Q: What is the target, and how does the starting design sit on it?

A: The target is a DUF6916 domain-containing protein from an unclassified Sphingomonas, possibly just one domain of it, and the design is a 91-residue minibinder. All structures and binding effects here are inferred by computation rather than observed.

Target sequence: MLDRMLTYEEFEPHVGTDFTVVHAGDTPIILNLLEATALKKFGGEDSRAPFGLLFQSSYQDVIPQQLFTLQHDAMGKLGIFLVPTAQNATGTQYYATFN

Starting design: GEEEELDEEEIERVVDRLIEILKGFIPVPYLKKPLKPYLEQQAEDINIEDAIKQFLYAIYKHKLKGEADEDEIEEIVEEKAKEVLEELEDQ

Structure prediction before any mutation:
Amino acid sequence: MLDRMLTYEEFEPHVGTDFTVVHAGDTPIILNLLEATALKKFGGEDSRAPFGLLFQSSYQDVIPQQLFTLQHDAMGKLGIFLVPTAQNATGTQYYATFN
Amino acid sequence: GEEEELDEEEIERVVDRLIEILKGFIPVPYLKKPLKPYLEQQAEDINIEDAIKQFLYAIYKHKLKGEADEDEIEEIVEEKAKEVLEELEDQ
């Protein structure tokens, strides 16, 4: 595997911290990691233990790129598939699923 | 694995159906393009049926947190996964 296997335990200590969306735009987009949640495994006995990550943005629009490269001070660059799940008065929320 | 191989048109129909099911429940603009390779990878790692169920479970569990219990979420996921998998059977 090119990258290391990402796990719930790697992300859990970083709940409450900011991830920066890496792109060529003028304005940095910040996603705050609000929650990390262990998920039930539906199939695949050989897959990693599934988990989800909830990110909060203060940006109201849905960002056009749904496969994001995120930068984090401790974790470095990560390619994460983000699903928009809510748009509220605070901003668009995104959910990442790992299986 | 090696027995089930999806062509590009089959996976695209699955992706389109997933987006149709989720439309109105979550914001779906721009989702199709990255969802396709995500599901392709998951289907290779396990199988397409379980990949679909796992994806739907993650979304429904998150969105219905505090509104549905685990048994209700599992029933919804099984129902919706069946609908999506029909795209592979109808040809």

The binder's helix 3 lies across the target's strands, touching target L39, V83, T85 and T97 and the loop residue F42. Helix 2 meets target F81, and helix 4 reaches target K40. The binder loop from I26 to L31 covers target V62, P64 and the stretch around P84. Each round mutates the working design, the best binder so far.

Q: Would Q54N with F55N likely compromise the binder's hold on the target?

A: Yes, severely, by prediction. In helix 3, Q54 hydrogen-bonds to the backbone of target K40 and F42, while F55 rests on target V83. The shorter, polar asparagines may neither reach that backbone nor cover the valine, but the variant has no reliable pose to show it.

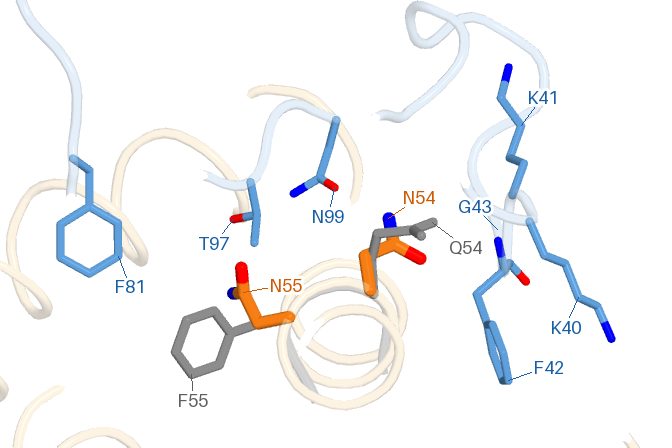
Q54N and F55N laid onto the earlier pose near target K40, F42 and F81, with old side chains gray, new ones orange and target residues blue. Each close-up shows one of several predicted models, with close polar atoms joined by dashes; the text follows the consensus of the predictions, so the two can differ.

Q: Is binding lost with P34Y, Q54E and H62M?

A: Yes, predicted binding declines sharply. P34 in helix 2 touches target Q66 and F81, and H62 in helix 3 sits against target L54, T85 and Y95. Glutamate at 54 lacks glutamine's hydrogen-bond donor and could bury a charge. Again no dependable pose emerges, so the cause stays open.

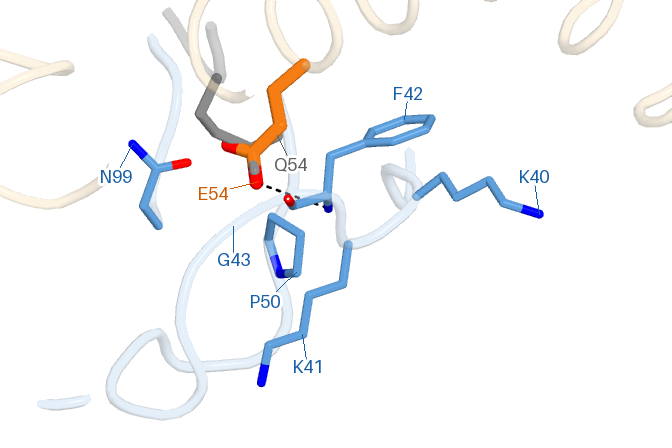
Q54E near target K40, F42, P50 and N99.

Q: State how Y38F, Q54F and H62L alter the interaction.

A: The modelled interaction is enhanced, and all three enter the working design. F54 trades the backbone hydrogen bonds for broad packing against target L39, F42, P50, T97, F98 and N99. F38 stays on target F81, and L62 on target L54, T85 and Y95, each shedding a hydrogen bond. Binder L31 and L35 leave target F81, and Q42 loses its bond to target N99. Nonpolar packing seems to outweigh these losses, though no mutation can be credited alone.

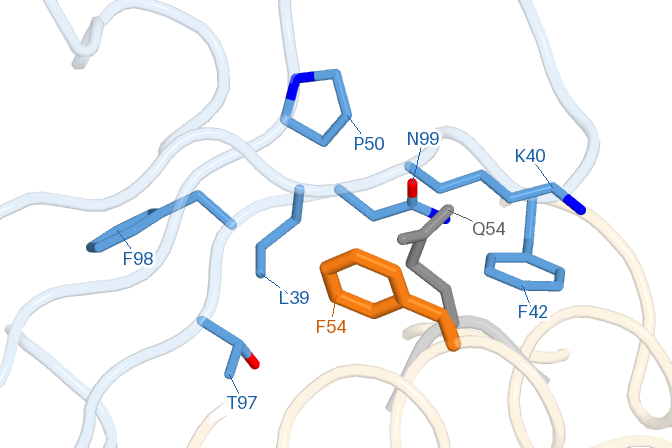
Q54F among target L39, F42, P50, T97 and F98.

Q: Should K61R with E74D be avoided?

A: No, the pair boosts predicted binding and is carried forward. In helix 3, K61 lies against target L39, whereas R61 only grazes target T37, A38 and L39. D74 in helix 4 keeps the salt bridge to target K40 with less packing. Elsewhere, binder P27 picks up target Q87 and L35 regains target F81, but the mutated residues' own contacts don't explain the gain.

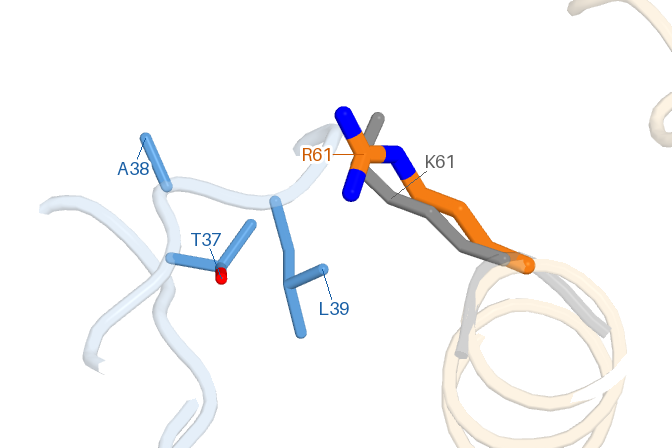
K61R beside target T37, A38 and L39.

Q: Could you describe briefly how Y30W with L31N fares against the working design?

A: It fares far worse in the prediction. Loop residue 30 moves from target V62 and P64 to Q65 and P84. Position 31 leaves target F81 and V83, making a backbone hydrogen bond to target Q65 instead. Binder P27 also lets go of target P84, T85 and A86. Losing the leucine's hydrophobic anchor may unseat the loop, as may the bulkier tryptophan.

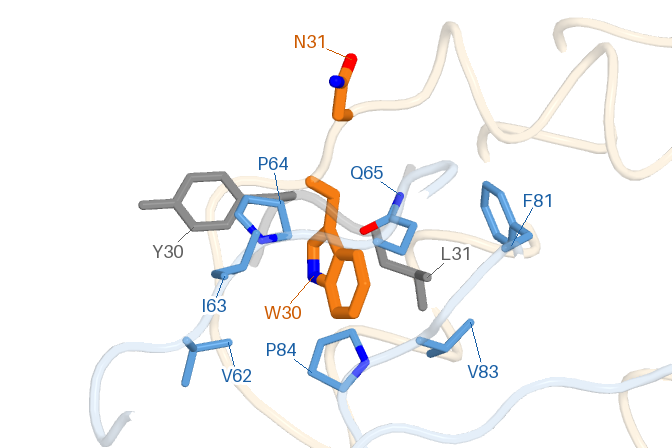
Y30W and L31N near target V62, Q65, F81 and V83.

Q: Could you check whether L31Q, D50E and Y57S give the target a stronger partner?

A: No, a weaker one is predicted. Q31 also abandons target F81 and V83, turning to P64 and Q65, and binder P27 slips again. In helix 3, E50 keeps target F42 but loses G43, while S57 touches only target F42, giving up the tyrosine's reach to L39 and K40. Both large hydrophobic side chains probably provide cover that their polar replacements cannot.

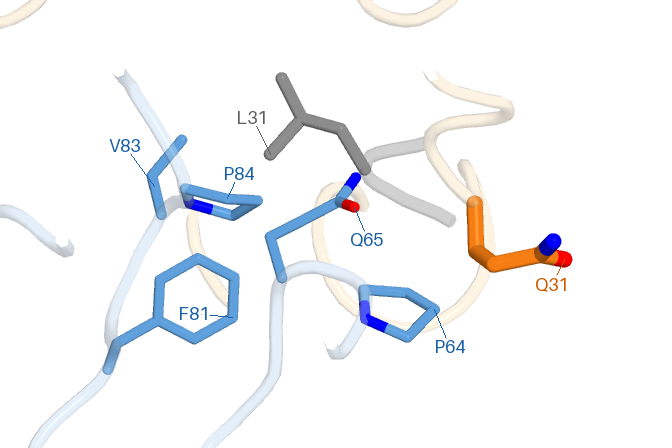
L31Q near target P64, Q65, F81 and V83.

Q: Would Y57L with L62K likely loosen the hold?

A: Yes, the expected loss is large, and no trustworthy pose remains. Leucine at 57 offers target L39, K40 and F42 less surface than the aromatic ring. Lysine at 62 would bring a charge against target L54 and Y95, where burial is probably costly. Either could be responsible.

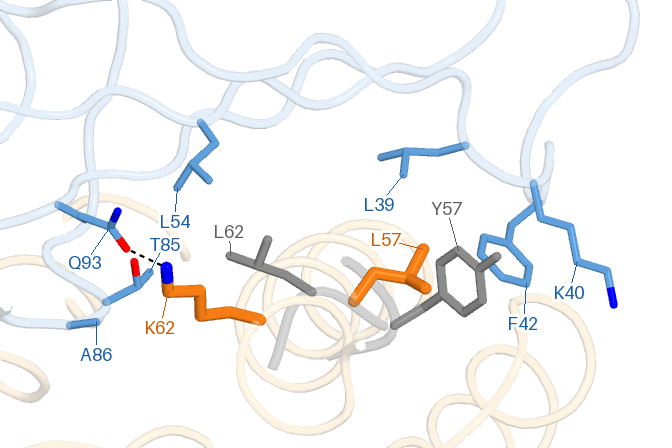
L62K and Y57L near target L39, F42, L54 and T85.

Q: Is binding lost with F38M and K63Y?

A: Yes, it declines in the model. M38 still meets target F81, and Y63 in helix 3 still hydrogen-bonds to the backbone of target T85. The visible change is in the binder loop, where P27 leaves target P84, T85 and A86 and V28 moves in. That rearrangement, or the loss of ring-against-ring packing at 38, may be the cost.

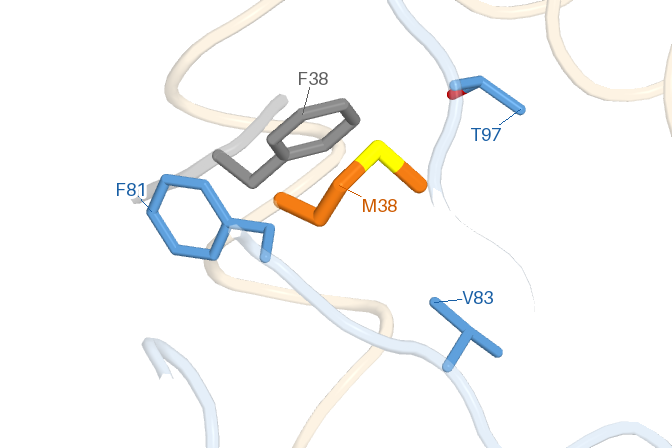
F38M beside target F81, V83 and T97.

Q: How do Q42A, I46M and K63L alter the interaction?

A: It is greatly diminished, by prediction. In helix 2, A42 gives up a faint contact with target N99, and residue 46 shifts from target G43 to N99. Leucine's side chain cannot donate a hydrogen bond, and L63 loses the one to target T85's backbone. Binder P27 is displaced too, so weaker support around target T85 is a plausible contributor.

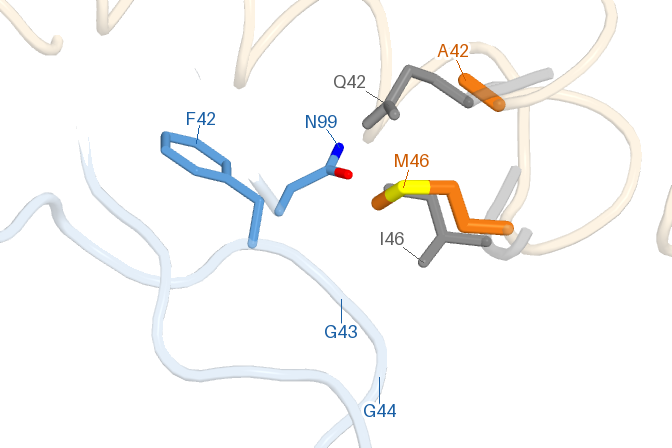
I46M and Q42A near target F42, G43 and N99.

Q: Should A58S with R61K be avoided?

A: Not necessarily; the pair is predicted to be about neutral, and the working design stays as it is. Serine is small enough to sit against target T97 as alanine does, and the restored lysine lies along target L39. This suggests that arginine at 61 isn't essential.

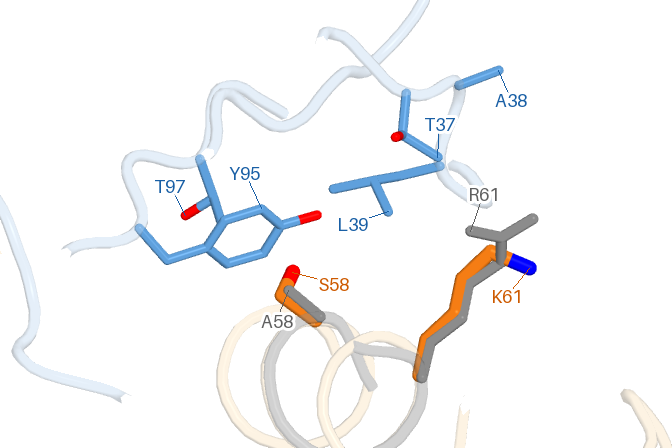
A58S and R61K near target L39, Y95 and T97.

Q: How does E3G with D50N fare against the working design?

A: It is predicted to fare better, and both mutations are kept. Position 3, near the binder's N-terminus, has no lasting target contact either way. N50 stays on target F42 and loses G43. Each mutation removes a negative charge, which might suit a target with net negative charge, but the contacts don't account for the improvement.

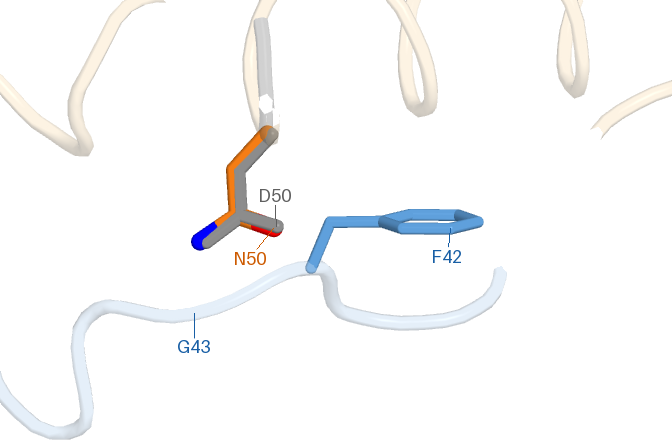
D50N beside target F42 and G43.

Q: Do G24P, P34W and P37N give the target a stronger partner?

A: No, a weaker one in the model, and the pose shifts. Loop position 24 stays clear of the target. W34 reaches target V83, T85 and Y95 instead of Q66 and F81, while N37 in helix 2 newly meets target F81. Binder P27 loses its seat. The tryptophan may be too large for the original fit, though adding and removing prolines could also reshape the backbone.

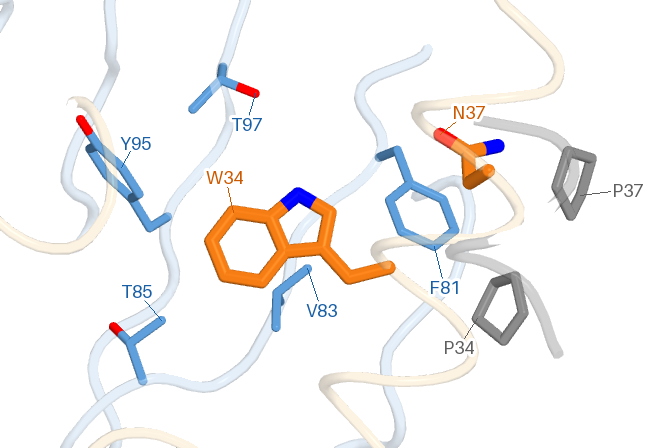
P34W and P37N near target F81, V83, T85 and Y95, with the old binder laid onto the new pose.

Q: Would F25L with K63R likely compromise the hold?

A: Yes, it would probably weaken greatly. Loop residue F25 brushes target T85, and L25 makes no lasting contact. R63 keeps the hydrogen bond to target T85's backbone but loses lysine's packing there. Binder P27 again comes off target P84, T85 and A86, which hints that these positions help seat the loop.

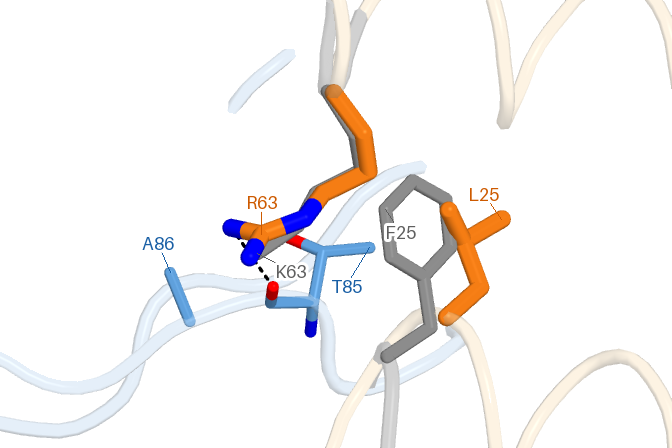
K63R and F25L near target T85 and A86.

Q: Is binding lost with Q42N and I46M?

A: Yes, computed binding declines. N42 forms a hydrogen bond to target N99, M46 settles against target F42 and N99 where isoleucine only skims, and binder N50 bonds to target F42's backbone. These added contacts don't explain the decline. Isoleucine's branched shape may serve the binder's own packing better.

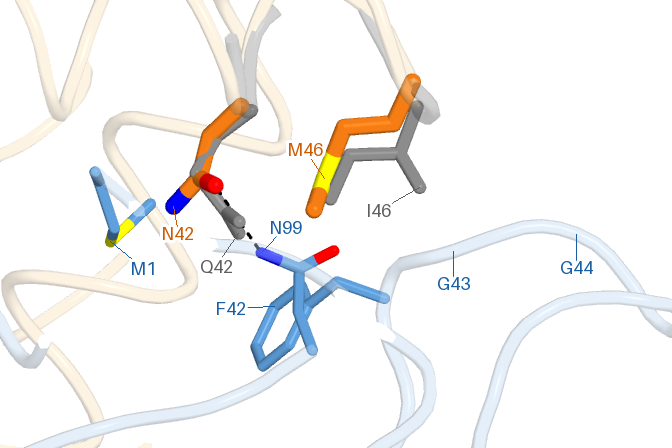
I46M and Q42N near target F42, G44 and N99.

Q: How do V28L and I46M alter the interaction?

A: The predicted interaction is much diminished. Neither valine nor leucine at loop position 28 steadily touches the target, and M46 rests on target N99. However, binder L31 loses target F81 and V83, and K63 loses its packing on target T85, so the harm appears indirect.

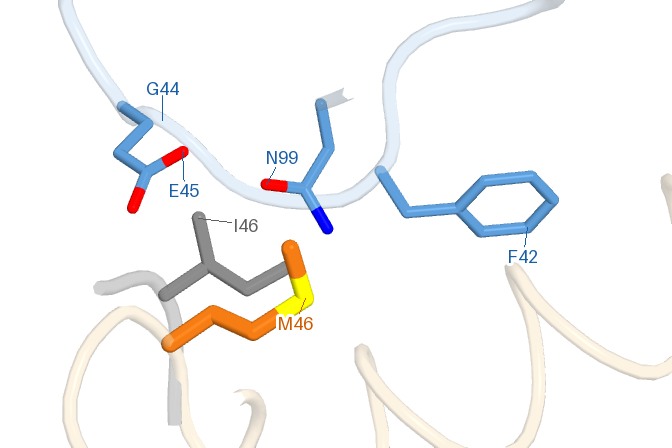
I46M near target F42, G44 and N99.

Q: Should K33T with I46M be avoided?

A: Yes, predicted binding drops steeply. T33 in helix 2 loses lysine's light touch on target Q66, M46 meets target F42 and N99, and binder P27 is dislodged once more. Every variant containing I46M scores below the working design, which makes it suspect, although it never appears alone.

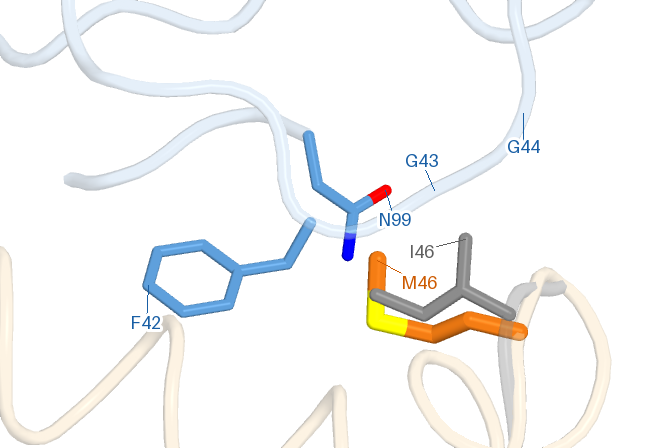
I46M beside target F42, G43, G44 and N99.

Q: Which design is best overall?

A: The one from round 11, carrying E3G, Y38F, D50N, Q54F, K61R, H62L and E74D. It is predicted to bind far better than the start, with a confidently modelled interface.

Final design: GEGEELDEEEIERVVDRLIEILKGFIPVPYLKKPLKPFLEQQAEDINIENAIKFFLYAIYRLKLKGEADEDEIDEIVEEKAKEVLEELEDQ

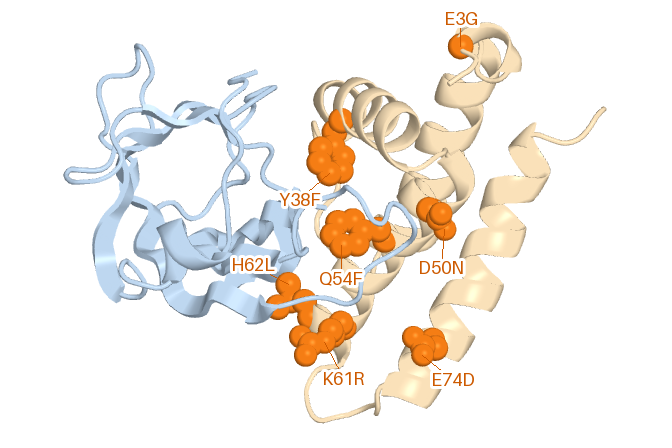
The final complex, with the target pale blue, the binder pale orange and side chains that differ from the start as orange spheres.

Q: What does this target want from a binder?

A: The predictions favor a largely nonpolar face on helix 3: aromatic F54 against target F42, P50 and F98, Y57 over target L39 and K40, F55 and I59 on target V83, a small residue at 58, and L62 against target L54 and Y95. They also favor binder L31 and F38 on target F81, and P27 seated along target P84 to Q87. At the rim, binder K63 bonds to target T85's backbone, and K65 and D74 pair with target E35 and K40.

Since the mutations come in groups, the cautions are inferences. The predictions disfavor polar replacements at binder positions 31, 54 and 55, a charge at 62, smaller residues at 57, large aromatics at 34, methionine at 46 and replacing K63. The most recurrent warning is binder P27 leaving its seat, even when new contacts form elsewhere.